# An antibody against a Streptomyces beta/gamma crystallin domain

The surface this antibody covers is a patch of beta strands and connecting loops, with an exposed tryptophan, a proline and two arginines among smaller and polar residues. It belongs to the Streptomyces killer toxin-like beta/gamma crystallin domain-containing protein.

Target sequence: MNLTRKLAAGAIAAGLTTVGVLAATPASATVVNSTCNLSSVVTVHYGSPTDHTYCYVWDGGPANEGWMNIQGSTRVCSNSYTGWVRGTSGTTYPFSRNWCTATQGETLNLIHFTGN

Starting antibody Fv: VH: EVQLLESGGGLVQPGGSLRLSCAASGFTFSDYHMSWVRQAPGKGLEWVSSIFKDSDFIYYADSVKGRFTISRDNSKNTLYLQMNSLRAEDTAVYYCARLAGYSEDDVGFIDVWGQGTTVTVSS VL: QAVLTQPASLSASPGASASLTCTLRSGLNVGYYWIYWYQQKPGSPPQYLLRYLSDSNKQQGSGVPSRFSGSKDASANAGILLISGLQSEDEADYYCMIYLKNAYVFGGGTKLTVL

Predicted starting complex, target first:
């Protein structure tokens, strides 16, 4: 499975806080931004009252982290991946297969994959 | 129907140990995260511990951390709570609890409770 | 300060309405939290009633009568459980709960008496 995508392209919520995507060099990154319509994907929800999403995939390679800057996050959901996202408070919010964890408005700065 | 049935409660002296079990039926146990919640006599509900479906994330209330160990055996549809160094304040009814949170629009919460098993810690 | 504060007791007449509050401590914004409500009758385990985030994001528990509903009062930083058309069987303890930093936190509970 080759899920090589840049960790790039900031998501800017219209009329809301600016959301950026931390970029890694494309040749070394195995955690990448993706579309959300996938059978293996992590979805971060953010914004209010309009729900916005940013989605991440991992190819199982040794580079299992991606930087993010998602303000006003509400939940992290996964269909198959396990791991966590980290808030600026240092709190980690787990994701696991077929589960969502509330992130309660925190700015998220890291995604970390542990299994797929 | 979904059932959670706790066992292993009883009378124990301070400093002692007990192991609680919760037998699950009527649902695919390995698809659900689980928790223990306790209620001291005449008191409110207190969350004790949670464990994810693959045992990869485990969380404890500060009041029990280092003394209690949550675990599960998905092949036996059973949740466990090993309680060591028991204190009088651990006296409570202990409930097994299932965590729901399957949909993309939903976050985890307690949706099913067992009948409870009573733990009494007294000298 | 407790994370969630509920009044210890509340009384109301049959057929009336009861409004049960669950106030979050300062520093938490009720707008970001799902508020979960549980009913417990004497000698029984708690039962899930409903959850409320917003009017567009709420869910009634299976078999829970429609006279139970959730809302929020943002100015009071509180979740609200409304029970209309009170019946004698609604006499119970009611707990609110939130998910906070990988823990589940309950309020102290409100004993509802139907006189």
């Amino acid at each position: 499975m080759n899920l090589t995508r840049k960790l790039a392209a900031g998501a800017i919520a219209a009329g809301l806080t600016t959301v950026g995507v931390l970029a890694a060099t494309p040749a070394s990154a195995t955690v990448v931004n993706s579309t959300c319509n996938l059978s293996s994907v992590v979805t971060v929800h953010y914004g209010s009252p309009t729900d916005h999403t940013y989605c991440y995939v991992w190819d199982g390679g040794p580079a299992n982290e991606g930087w993010m800057n998602i303000q006003g996050s509400t939940r992290v959901c996964s269909n198959s991946y396990t791991g966590w996202v980290r808030g600026t408070s240092g709190t980690t919010y787990p994701f696991s297969r077929n589960w969502c964890t509330a992130t309660q408005g925190e700015t998220l700065n890291l995604i970390h994959f542990t299994g797929n | 129907e979904v059932q959670l049935l706790e066992s292993g409660g009883g009378l124990v002296q301070p400093g002692g140990s007990l192991r609680l079990s919760c037998a699950a039926s009527g649902f695919t146990f390995s698809d659900y995260h689980m928790s223990w919640v306790r209620q001291a006599p005449g008191k409110g509900l207190e969350w004790v511990s949670s464990i994810f479906k693959d045992s990869d994330f485990i969380y404890y209330a500060d009041s029990v951390k280092g003394r209690f160990t949550i675990s599960r055996d998905n092949s036996k549809n059973t949740l466990y709570l090993q309680m060591n160094s028991l204190r009088a304040e651990d006296t409570a009814v202990y409930y097994c609890a299932r965590l729901a949170g399957y949909s993309e629009d939903d976050v985890g919460f307690i949706d099913v409770w067992g009948q409870g098993t009573t733990v009494t810690v007294s000298s | 300060q407790a994370v969630l504060t509920q009044p210890a007791s509340l009384s109301a007449s049959p057929g009336a309405s009861a409004s049960l509050t669950c106030t979050l401590r300062s520093g938490l914004n009720v707008g970001y939290y799902w508020i979960y409500w549980y009913q417990q009758k004497p000698g029984s385990p708690p039962q899930y009633l409903l959850r409320y985030l917003s009017d567009s994001n709420k869910q009634q528990g299976s078999g829970v009568p429609s006279r139970f509903s959730g809302s929020k009062d943002a100015s009071a930083n509180a979740g609200i459980l409304l029970i209309s058309g009170l019946q004698s069987e609604d006499e119970a303890d009611y707990y609110c709960m939130i998910y906070l930093k990988n823990a589940y936190v309950f309020g102290g509970g409100t004993k509802l008496t139907v006189l």

Residues are numbered sequentially along each chain. The structures are computed rather than measured, so read every effect on binding as a prediction.

At the start, the heavy chain covers target P94, R97 and W99, and its third loop reaches target R75. The light chain lies around target Q104. Each trial alters the parent, the best design so far.

## Around target R97 and Q104

Trial 1 makes heavy-chain D54S and Y59R, and the predicted binding outlook is strongly negative. In the parent, heavy-chain D54 forms a salt bridge with target R97, while heavy-chain Y59 rests against target P94. The variant has no reliable modeled placement. Removing an acid and adding a base may suit this arginine-bearing surface poorly, though the two effects cannot be separated.

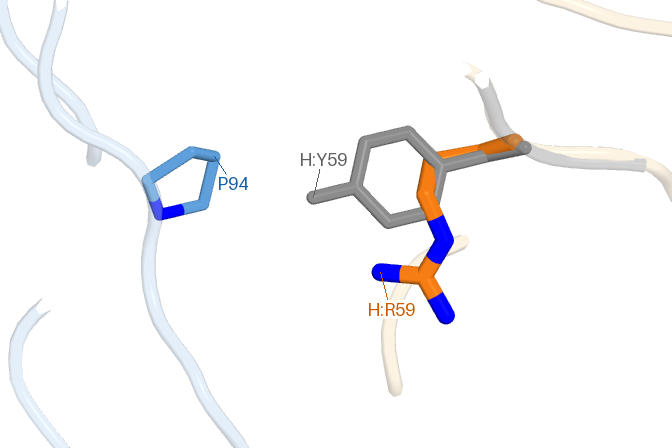
Heavy-chain Y59R, overlaid on the parent's pose near target P94, with the old side chain gray, the new one orange and the target blue. Dashes in these pictures mark polar contacts in a single prediction; the discussion ignores those that don't recur across predictions.

In trial 2, if light-chain Y32K and Y99M are introduced, binding is predicted to weaken greatly. Light-chain Y32 lies against target Q104 and G105. Light-chain Y99 covers target T101 and A102, and its backbone hydrogen-bonds to target Q104. Flexible side chains may replace these broad rings poorly, but the new pose is too uncertain to tell.

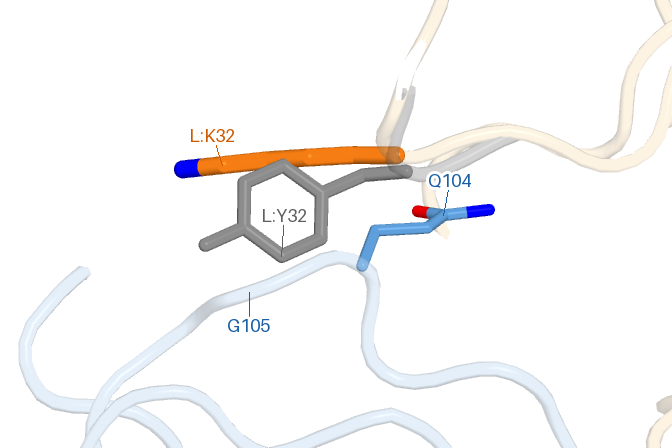
Light-chain Y32K, overlaid on the parent's pose beside target Q104 and G105.

With heavy-chain Y59F and light-chain Y99L in trial 3, the predicted verdict is impairment. Heavy-chain F59 still meets target P94. Light-chain L99 keeps target A102 and the backbone bond but loses target T101. Elsewhere, the first light-chain loop gains target S48 and G72, while heavy-chain F57 loses target G83. This mixed exchange does not explain the decline, and the starting design remains the parent.

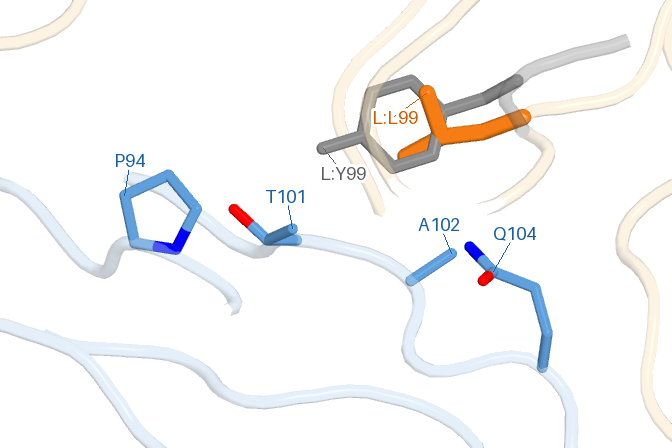
Light-chain Y99L with target P94, T101, A102 and Q104.

Trial 4 makes heavy-chain K53R and L99I, and the predicted outlook is positive. Like the lysine, the arginine lies against target R97 and hydrogen-bonds to its backbone despite their shared charge. Isoleucine preserves the hydrophobic contact with target W99. Heavy-chain F57 trades target W84 for T82, and hydrogen bonds to target S96 and C100 disappear, so the contacts offer no clear reason for the gain. Both changes carry forward.

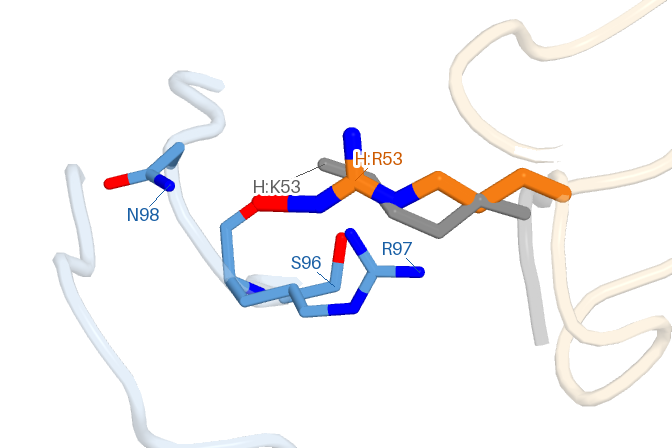
Heavy-chain K53R beside target S96, R97 and N98.

If heavy-chain R53T, D54Q and Y59M are introduced, as in trial 5, binding is expected to weaken sharply. The variant cannot be placed with confidence. The first two changes replace side chains that hold target R97 through a hydrogen bond and a salt bridge, and the third removes a ring from target P94. Disturbing both neighboring sites may be too costly.

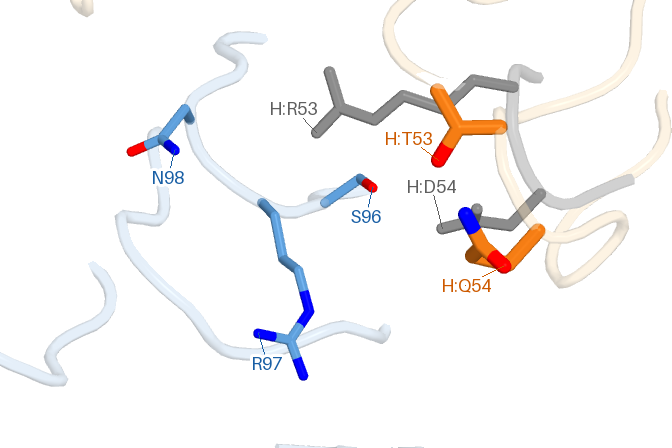
Heavy-chain R53T and D54Q beside target S96, R97 and N98.

## Target W99 and the first light-chain loop

For trial 6, heavy-chain Y102W with light-chain L100H, the computed verdict is improvement. In the parent, heavy-chain Y102 contacts target W99, whereas the tryptophan spans target N98, W99 and C100. Light-chain position 100 only grazes target Q104 before and after, and heavy-chain V107 loses target R75. The broader ring is a plausible source of the gain, although it is not tested alone. Both changes join the parent.

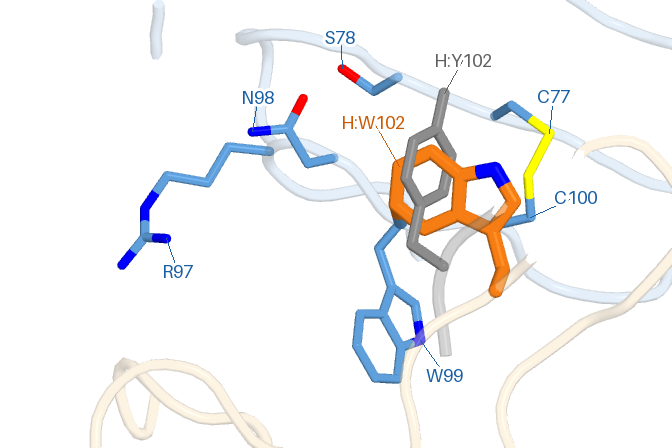
Heavy-chain Y102W among target C77, N98, W99 and C100.

Trial 7 makes light-chain Y32L and Y33W, and the modeled outlook is strongly negative. The parent's light-chain Y32 now covers target G72, T74, Q104 and G105, but leucine only brushes the last two. Light-chain W33 keeps the contact with target Q104, while other contacts with target T91, C100 and T101 are lost. Glycines leave their backbone exposed, and a flat ring may cover it better than a branched side chain.

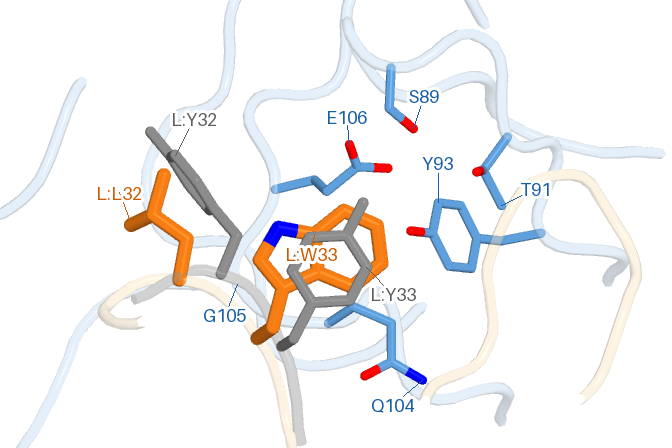
Light-chain Y32L and Y33W near target Q104 and G105, with the parent overlaid on the new pose.

In trial 8, if heavy-chain R53S and Y59P are introduced, predicted binding falls steeply. No dependable pose emerges. Serine is probably too short to reproduce the arginine's contacts with target R97. Proline replaces the tyrosine against target P94 and, lacking a backbone NH, may also distort the antibody's own strand.

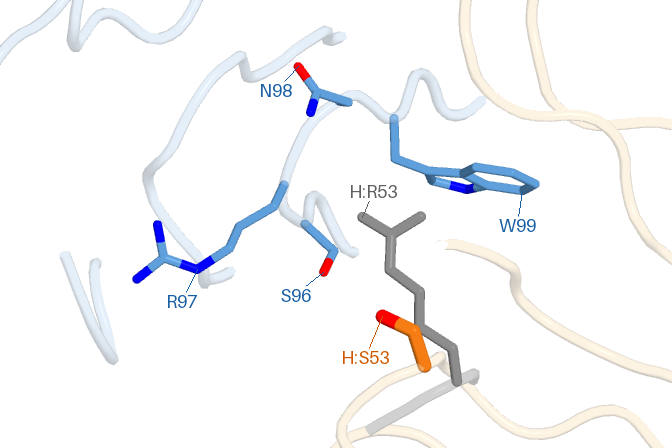
Heavy-chain R53S with target S96, R97, N98 and W99.

With heavy-chain A100P and light-chain Y32F in trial 9, the expected verdict is impairment. The proline, like the alanine, only skims target W99, but nearby heavy-chain W102 loses its contact with that residue. Light-chain F32 keeps target Q104 and G105 while giving up G72 and T74. Either a stiffened heavy-chain loop or the reduced light-chain coverage could be responsible. The parent is still the trial 6 design.

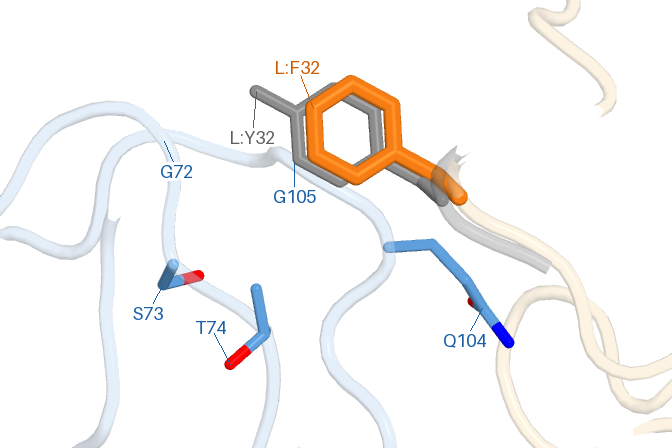
Light-chain Y32F with target G72, T74, Q104 and G105.

Trial 10 combines light-chain Y32F, N57I and Y99V, and the predicted outlook is positive. Here light-chain F32 loses target T74 but keeps G72, Q104 and G105 and adds G47 and S48. Light-chain I57 just reaches target R75, where asparagine made no steady contact. Light-chain V99 sits on target A102, giving up the tyrosine's contacts with target T101 and Q104.

The heavy chain adjusts too: its R53 and G108 gain hydrogen bonds to target S96 and C100, respectively, and its V107 regains target R75, though its F52 and F57 lose some packing. Because light-chain Y32F also appears in trial 9, the accompanying changes evidently matter. Perhaps the smaller valine lets the loops settle differently. All three changes carry forward.

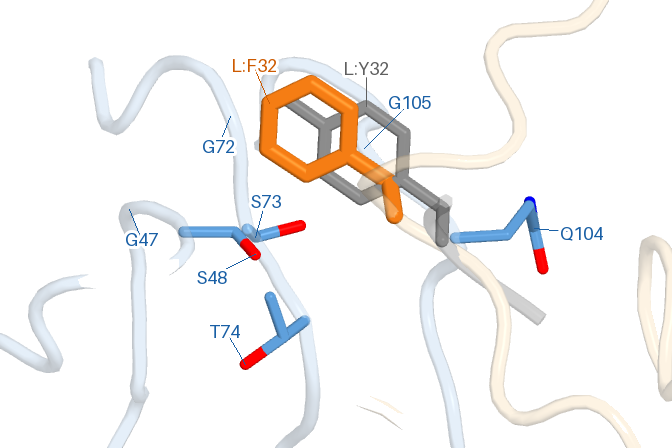
Light-chain Y32F among target G47, S48, G72, Q104 and G105.

## Around target R75 and the interface rim

If heavy-chain G101L and light-chain Y33Q and K101N are introduced, as in trial 11, binding is predicted to weaken. The leucine packs against target W99, which glycine only grazed. Light-chain Q33 retains target Q104, and light-chain N101 adds hydrogen bonds to target Y93 and Q104. However, target R75 loses its salt bridge with heavy-chain D105 and its hydrogen bond with the heavy-chain E104 backbone. Glycine may permit a loop shape that serves those interactions, whose loss seems to outweigh the new contacts.

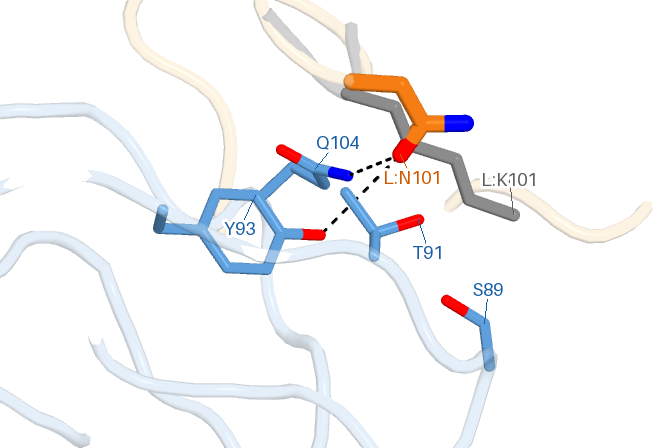
Light-chain K101N with target S89, T91, Y93 and Q104.

For trial 12, heavy-chain I99Q with light-chain F32T and W34D, the predicted verdict is severe impairment. The glutamine still touches target W99. Threonine hydrogen-bonds to the target Q104 backbone and keeps G105, but leaves G47, S48 and G72. Light-chain W34 lay against target T74 and R75, whereas aspartate makes no lasting contact, and light-chain R51 now sits near the like-charged target R75. Lost aromatic coverage is a likely cost, and the added acid finds no salt bridge to the target to offset it.

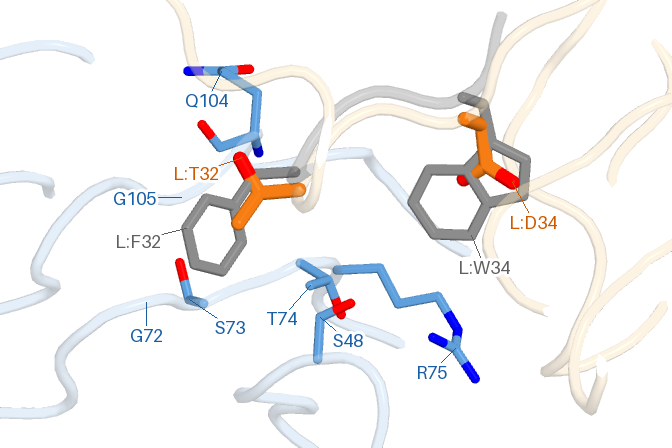
Light-chain F32T and W34D with target S48, G72, T74, R75, Q104 and G105.

Trial 13 makes heavy-chain I99D and light-chain S54F, and the computed outlook is neutral. Aspartate largely withdraws from target W99, while phenylalanine adds target S48 to the serine's contact with target P49. Heavy-chain D105 also comes near another acid, target D51. Gains and losses may cancel, or both positions may be tolerant. Neither change is kept.

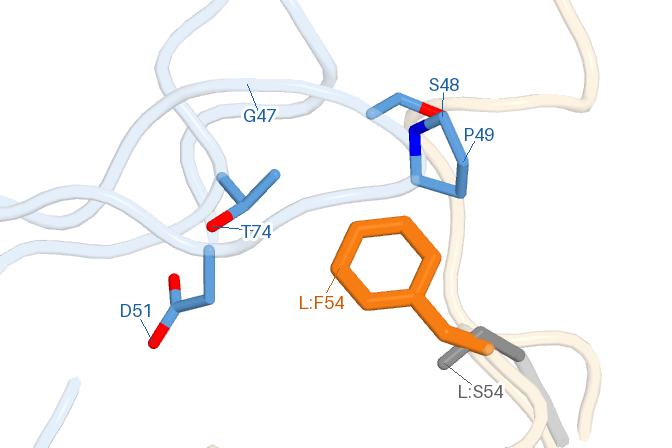
Light-chain S54F near target S48, P49 and D51.

In trial 14, if heavy-chain R53N and light-chain K101R are introduced, binding is expected to stay about the same. Light-chain R101 reproduces the lysine's contact with target T91 and its backbone bond to target Q104. Heavy-chain N53 gives up the arginine's hydrogen bonds to target S96 and R97, which suggests that they are dispensable here and cautions against blaming that position alone for trials 5 and 8. The parent is unchanged.

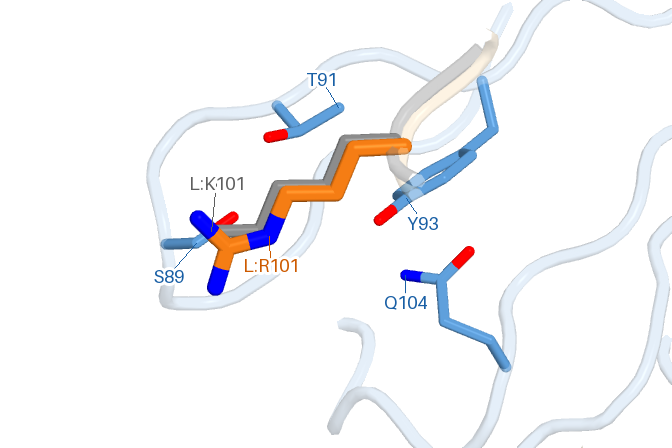
Light-chain K101R with target S89, T91, Y93 and Q104.

With light-chain F32Q and V99Y in trial 15, the modeled verdict is severe impairment. Glutamine retains only target Q104 and G105 from the ring's footprint. The restored tyrosine exchanges target A102 for T101 and a backbone bond to Q104. Heavy-chain F52 and F57 gain packing, but backbone hydrogen bonds to target S48 and C100 vanish, and light-chain W34 loses target T74. This supports the idea that the ring and the valine work well together.

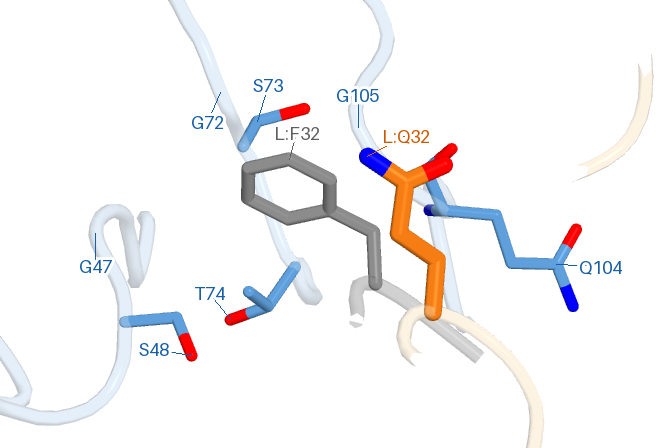
Light-chain F32Q among target G47, S48, G72, Q104 and G105.

Trial 16 makes heavy-chain F52Y and V107E, and the predicted outlook is strongly negative. The tyrosine preserves the contact with target P94. Valine touched target R75, C100 and A102, but glutamate keeps only A102 and forms no salt bridge. Light-chain W34 also loses target T74 and R75, while heavy-chain W102 gains target W99. The valine's site probably suits a compact nonpolar group better than a charge that must shed water. Neither change is kept.

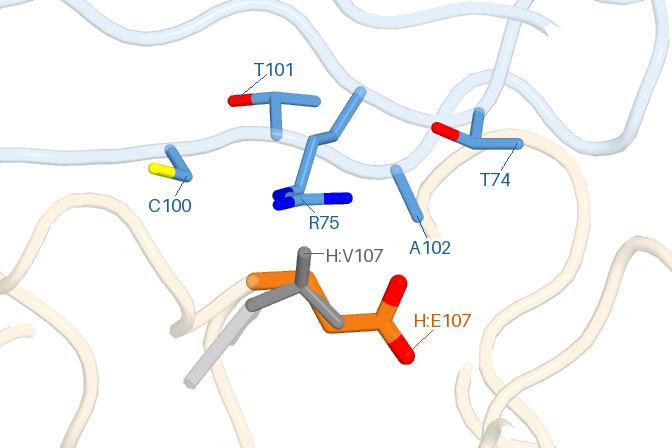
Heavy-chain V107E with target T74, R75, C100, T101 and A102.

## The whole interface

The best design is the one from trial 10, with a confidently modeled interface and predicted binding far better than the start. It carries heavy-chain K53R, L99I and Y102W, and light-chain Y32F, N57I, Y99V and L100H.

Final sequence: VH: EVQLLESGGGLVQPGGSLRLSCAASGFTFSDYHMSWVRQAPGKGLEWVSSIFRDSDFIYYADSVKGRFTISRDNSKNTLYLQMNSLRAEDTAVYYCARIAGWSEDDVGFIDVWGQGTTVTVSS VL: QAVLTQPASLSASPGASASLTCTLRSGLNVGFYWIYWYQQKPGSPPQYLLRYLSDSIKQQGSGVPSRFSGSKDASANAGILLISGLQSEDEADYYCMIVHKNAYVFGGGTKLTVL

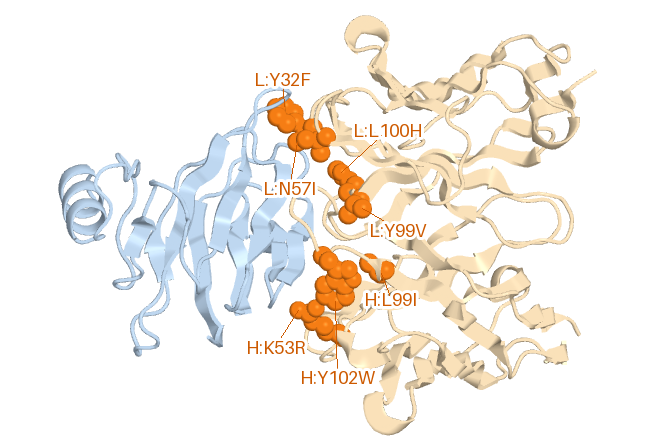
The final complex, with the target pale blue, the binder pale orange and side chains that differ from the start as orange spheres.

Since the changes come in groups, each preference is an inference. On the light chain, the predictions favor a ring at position 32 over target G47, S48, G72, Q104 and G105, paired with valine at light-chain 99 against target A102. Around target R75, they favor aromatic light-chain W34, acidic heavy-chain D105 and compact, nonpolar heavy-chain V107. They also favor heavy-chain W102 beside target N98, and heavy-chain rings around target P94.

Heavy-chain positions 53 and 99 appear more forgiving. The predictions disfavor combinations that strip the interface of its rings, replace heavy-chain D54 and Y59, crowd or stiffen heavy-chain positions 100 and 101, or swap the nonpolar packing beside target R75 for more acids.